# Minibinder mutations against a bacterial TNase-like domain-containing protein

Target sequence: MTRVTDGDTIQVKAGGTKTTVRLVGIDAPEVSRSKNQPGQPFGKAATKYLAALVLNKTVAIKSYGPDRYGRTLAEVVLDNRIVNIEMIQAGLSEGYRGKPASGLDMAPYRKAEEEAKAAKRGMWVLGEKYVSPRDWRRMKDQLTPDSLHTTGFERF

Starting binder: QTIEIPASGSLSRRYYRYFLAALYDFGISDPELERLVRRARRGDPPAQRRVFRFLFGNPEVLARFLELLEEDDDDDDFEEEEQ

All structures and binding effects described here were predicted by computation, and none was measured.

## Helix 1, helix 4 and the acidic tail

The first design combined P6→L/L11→R/Y15→F/D72→N. Binder P6 had hydrogen-bonded through its backbone to target T2, L11 lay against target L55, Y15 against target K48 and A52, and D72 formed a salt bridge with target K48. The calculation strongly disfavored the combination. It found no reliable binding pose, and no single mutation could be blamed.

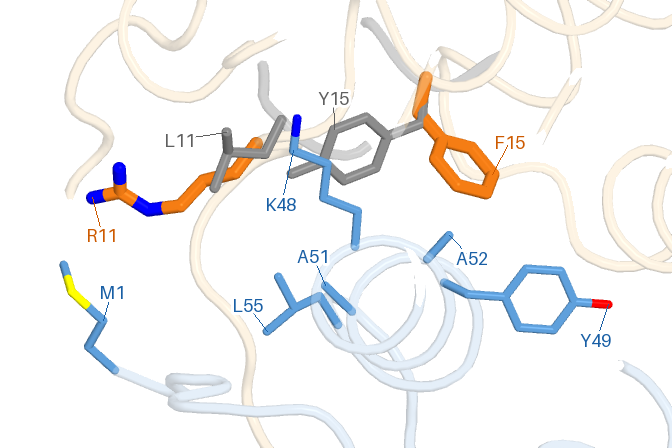
Y15→F and L11→R near target K48, A52 and L55, with old side chains gray, new ones orange and target residues blue. Each close-up shows one of several predicted models, with close polar atoms joined by dashes; the text goes by what most predictions agree on, which may be fewer bonds.

E70→Y replaced a helix 4 glutamate that hydrogen-bonded to the backbone of target F42, K44 and A45. The predicted loss was large, with the pose again uncertain. A carboxylate can accept hydrogen bonds from exposed backbone amides at the start of a helix, and tyrosine probably could not substitute.

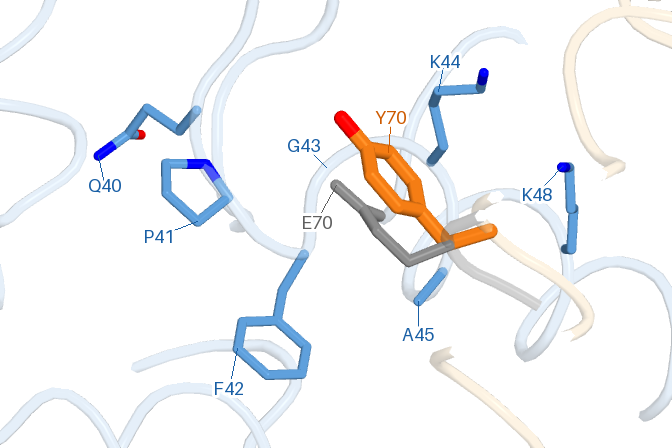
E70→Y laid onto the earlier pose, beside target F42, K44 and A45.

E79→Y changed a tail residue with no consistent target contact. It outperformed the start in silico and became the running best. The tyrosine settled against target V4, A51 and L55, while binder D73 gained a salt bridge with target K44. Covering that nonpolar patch with a ring plausibly helped.

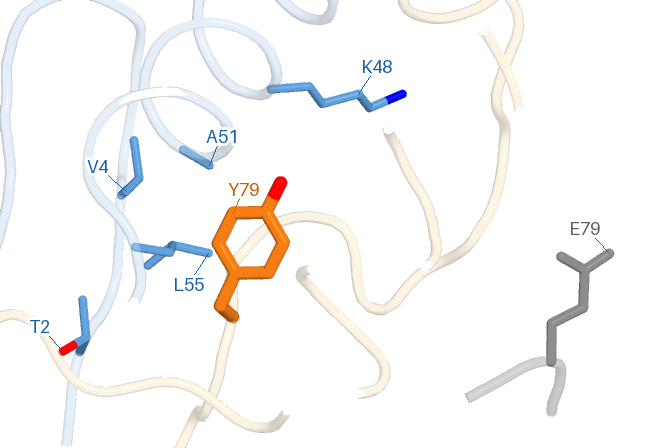
E79→Y near target V4, A51 and L55, with the old binder laid onto the new pose.

## The edge strand and helix packing

In Q1→E/L66→V, binder Q1 had paired its backbone with target I61, and L66 had rested on target Y49 and L92. This design underperformed the running best badly in silico. E1 kept the pairing and V66 kept both partners, adding target F42, although binder I3 stopped packing against target V59. These contacts did not explain so large a drop.

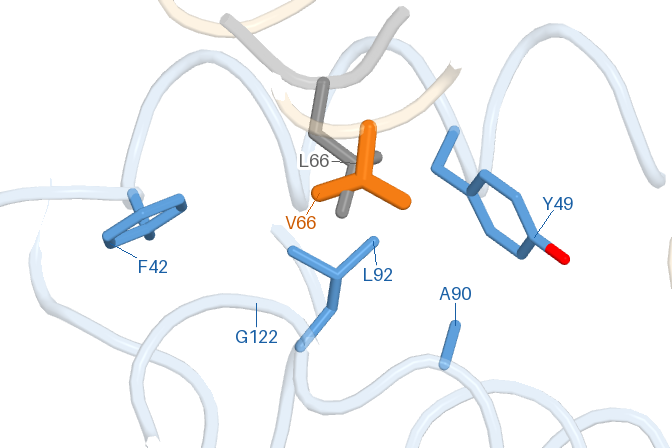
L66→V among target F42, Y49 and L92.

L11→F/F56→V altered binder L11, by then without a steady partner, and F56, which lay against target Q89, A90 and R121. A predicted gain made this the running best. F11 reached target N56, and V56 retained R121, adding a backbone hydrogen bond to it. Binder P59 and L62 picked up target R121 and A90, respectively. The smaller valine may have let helix 4 settle closer, but neither mutation was tried alone.

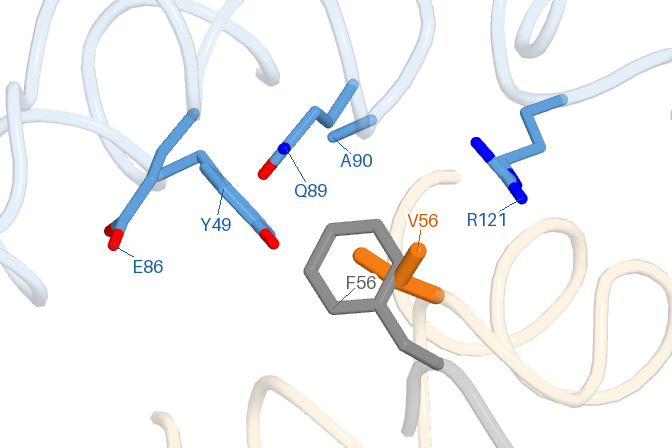
F56→V near target Q89, A90 and R121.

Next came P59→F/E82→D, at the proline against target R121 and a tail glutamate salt-bridged to target R3. The pair was expected to hurt binding severely. F59 touched target K120 instead, and D82 had no lasting contact. Replacing the compact proline may have disturbed the seating of helix 4, though the lost bridge was also a candidate.

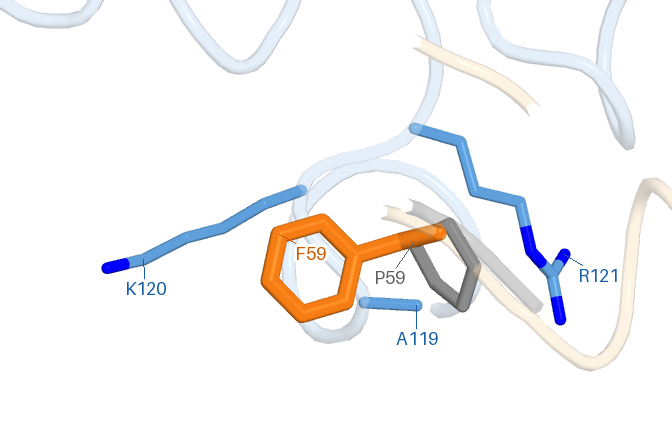
P59→F beside target A119, K120 and R121.

I5→R/L69→A/F78→V/E82→D spanned the binder. I5 had paired with the backbone of target N56 and K57 and packed against target T2, V54, L55 and V59. L69 had covered target A45, K48 and Y49, while F78 grazed target R3 and E82 bridged to it. The calculation disfavored the set by a wide margin. R5 and D82 lost their contacts, A69 kept only a backbone hydrogen bond to target K48, and V78 leaned on R3. Weakening the strand and helix 4 together may have been too much.

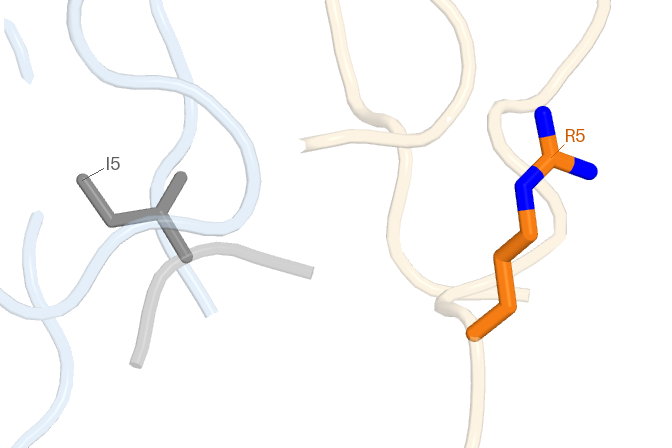
I5→R with the old binder laid onto the new pose and no target residue close enough to draw.

## Around target K44, K48 and A52

E70→L/D72→L exchanged two acids, the first contacting target F42, K44 and A45, the second hydrogen-bonded to target K44 and K48 and salt-bridged to the latter. The result was a predicted loss. L70 packed against target K44, A45, K48 and F156, but L72 held on to nothing. Nonpolar packing apparently did not repay the missing polar bonds.

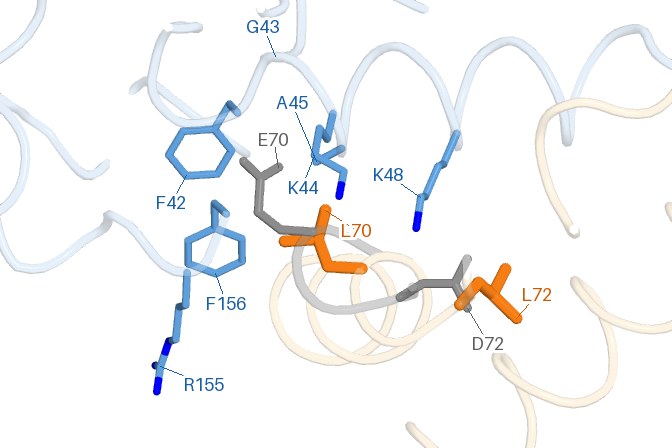
E70→L/D72→L near target K44, A45, K48 and F156.

On its own, E82→D shortened the binder side chain bridged to target R3. The design was level with the running best in silico and was not kept. The bridge disappeared, suggesting that it mattered little and that P59→F had driven the earlier loss for that pair.

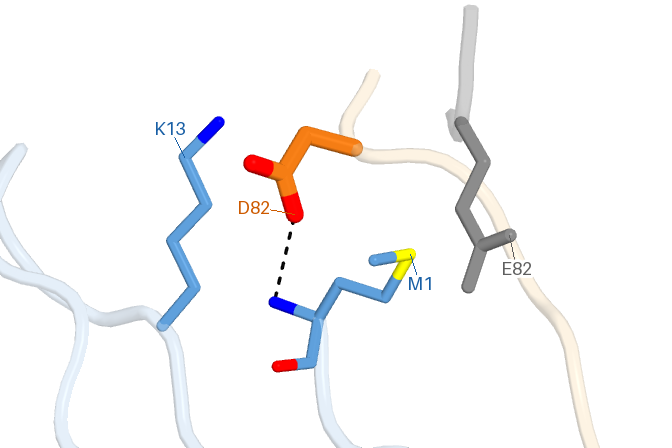
E82→D near target M1 and K13, with the old binder laid onto the new pose.

Y15→M took away the ring lying on target K48 and A52. The calculation favored neither version, so tyrosine stayed for the next design. Methionine still touched A52, which seemed to be enough.

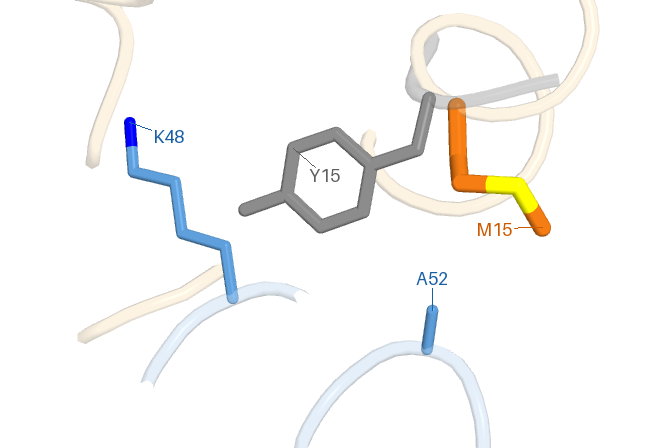
Y15→M beside target K48 and A52.

S12→L enlarged a helix 1 residue that had no regular partner. Predicted binding was essentially unchanged, and the mutation was dropped. Leucine reached target A52, but binder Y15 lost target K48 amid other shifts, so the changes may have canceled out.

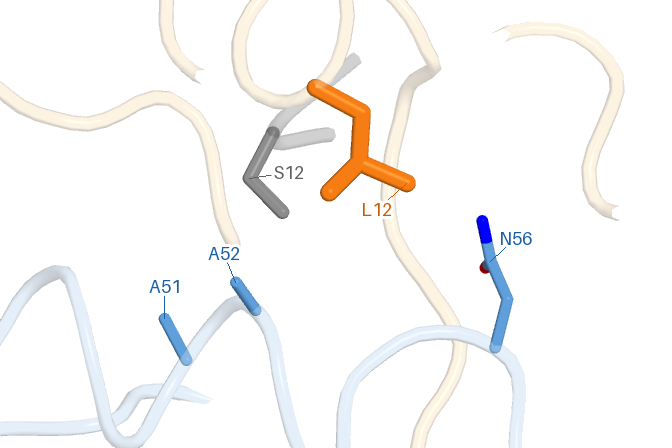
S12→L near target A51, A52 and N56.

## The tail and the rim of the interface

At tail position 80, E80→L replaced a glutamate without stable contacts. It was expected neither to help nor to hurt, and the running best stood. The leucine only brushed target R3, probably burying little surface.

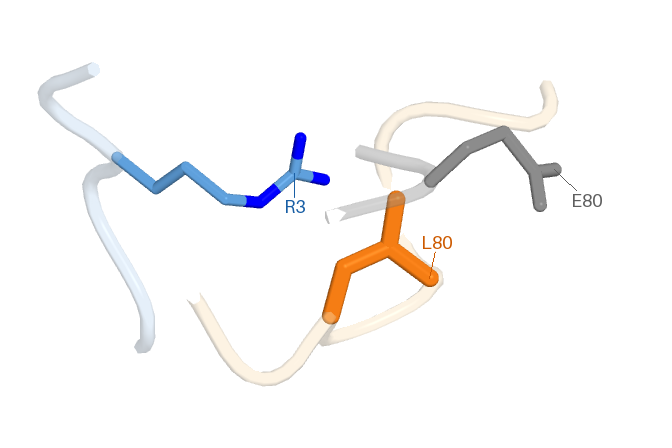
E80→L near target R3, with the old binder laid onto the new pose.

E4→R/Y15→M/A63→N/E82→D followed. Binder E4 had skimmed target K57 and T58, Y15 had lain on target K48 and A52, A63 had no steady contact, and E82 had bridged to target R3. The calculation favored this design, which became the running best. R4 hydrogen-bonded to target N56, and N63 to the backbone of target K120 and G122. M15 kept A52, and D82 lost the bridge. Since those last two mutations were neutral alone, the gain probably came from R4, N63 or both.

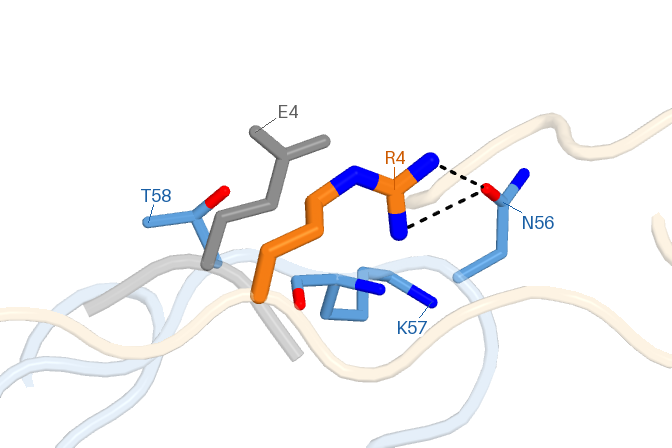
E4→R beside target N56, K57 and T58.

E71→A/E80→L removed two binder acids, E71 without a consistent partner and E80 now against target M1. No clear gain or loss was predicted, and neither was adopted. Neither new residue engaged the target steadily, suggesting that both charges were dispensable.

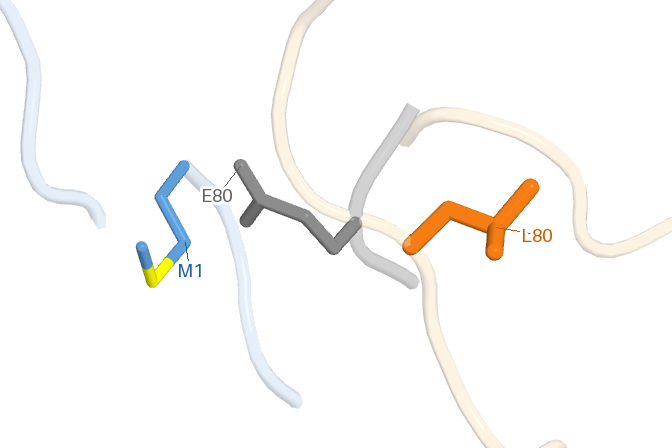
E80→L near target M1.

In S12→L/R53→D, the serine had only glanced off target L55, and the helix 3 arginine had no persistent contact. The pair performed about like the running best in silico and was set aside. L12 skimmed target N56, and D53 formed a salt bridge with target R81, with no evident benefit.

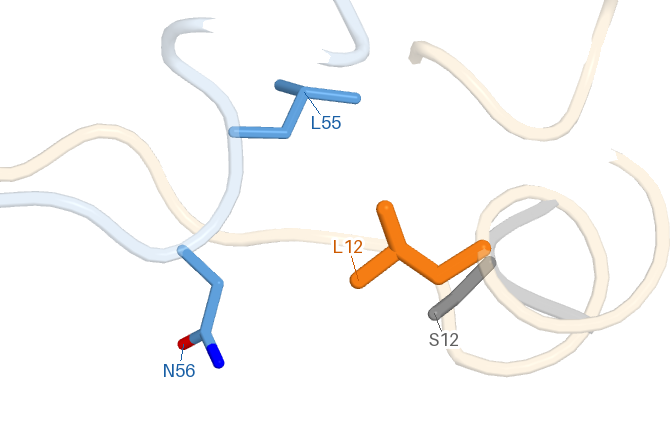
S12→L near target L55 and N56.

R53→D then reversed the charge of that unengaged arginine by itself. The calculation was indifferent, leaving the running best in place. The bridge to target R81 formed again, as did one from binder R49 to target E86. Such pairs may gain little when water competes for them.

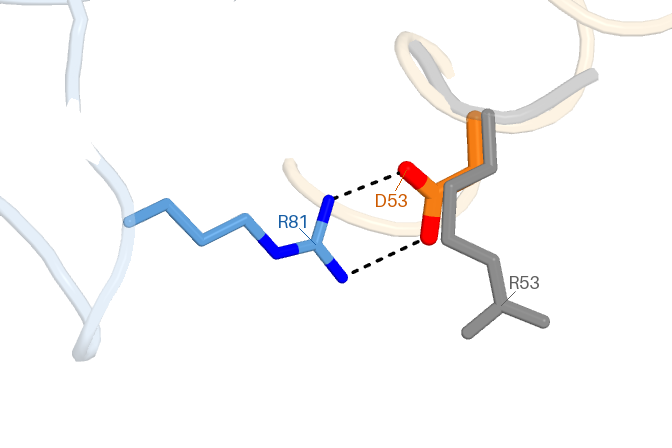
R53→D beside target R81.

## The central helix face and strand pairing

F11→L/E70→L changed a ring that by now covered target K48, A51, A52 and L55, and the glutamate bonded to the backbone of target F42, K44 and A45. This was expected to hurt binding. L11 touched only A51, while L70 packed against target K44, A45 and F156 without the hydrogen bonds. Either change could have contributed, though every design lacking E70 had fared worse.

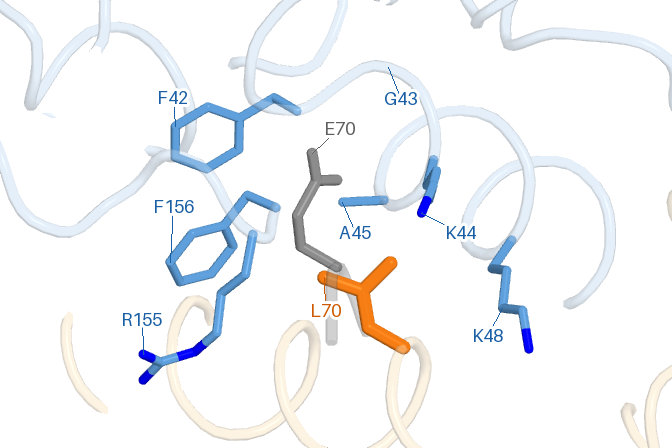
E70→L near target F42, K44, A45 and F156.

I5→R/Y79→F altered the isoleucine that paired with target N56 and K57 and lay against target T2 and V54, along with the tyrosine on target L55. Predicted binding stayed about the same, and the pair was not retained. R5 had no steady contact, F79 only grazed target T2, R3 and L55, and binder Q1 lost its pairing with target I61. New contacts from binder S8 to target N56 and binder F78 to target T47 may have compensated. I5→R was therefore not always costly, which cast doubt on its part in the earlier large loss.

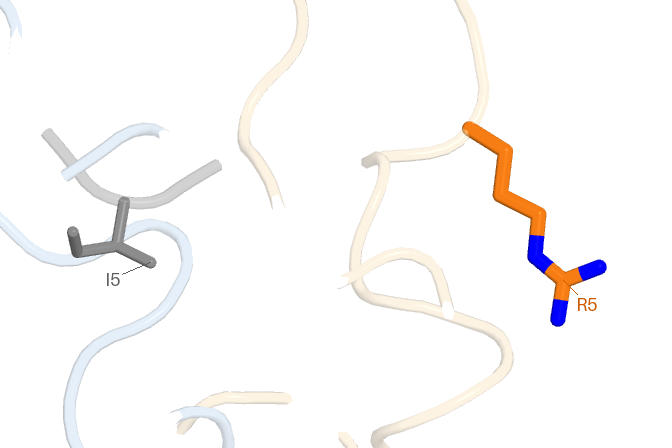
I5→R with the old binder laid onto the new pose, without any target residue near enough to show.

## What the target wants from a binder

The best design carried E4→R/L11→F/Y15→M/F56→V/A63→N/E79→Y/E82→D. It far outperformed the start in silico and had a confidently predicted interface.

Final binder: QTIRIPASGSFSRRMYRYFLAALYDFGISDPELERLVRRARRGDPPAQRRVFRFLVGNPEVLNRFLELLEEDDDDDDFYEEDQ

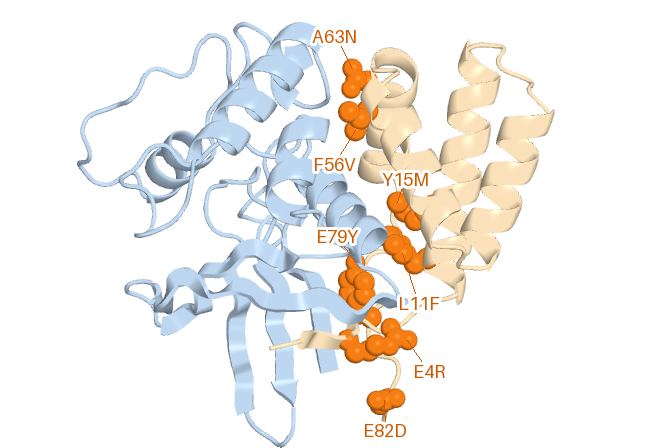
The final complex, with the target pale blue, the binder pale orange and side chains that differ from the start as orange spheres.

The predictions favored nonpolar cover for the target helix from A45 to L55, supplied by binder F11, F52, F65, L66, L69 and Y79. The tyrosine was the only mutation to give a predicted gain alone, while position 15 accepted tyrosine or methionine. Binder residues 1 to 5 paired with the target strand from N56 to I61, although some loosening was tolerated.

At the edges, the predictions favored glutamate at binder position 70 for the backbone of target F42, K44 and A45, with D72 and D73 facing target K48 and K44. The best design placed compact V56 and P59 against target R121, and R4 and N63 within hydrogen-bonding reach of target N56 and the K120–G122 loop, though none of these was tested alone.

The calculations argued against leucine or tyrosine at binder position 70 and, less directly, a bulky ring at 59 or valine at 66. They offered little reward for adding leucine at 12 or 80, or for salt bridges from 53 and 82.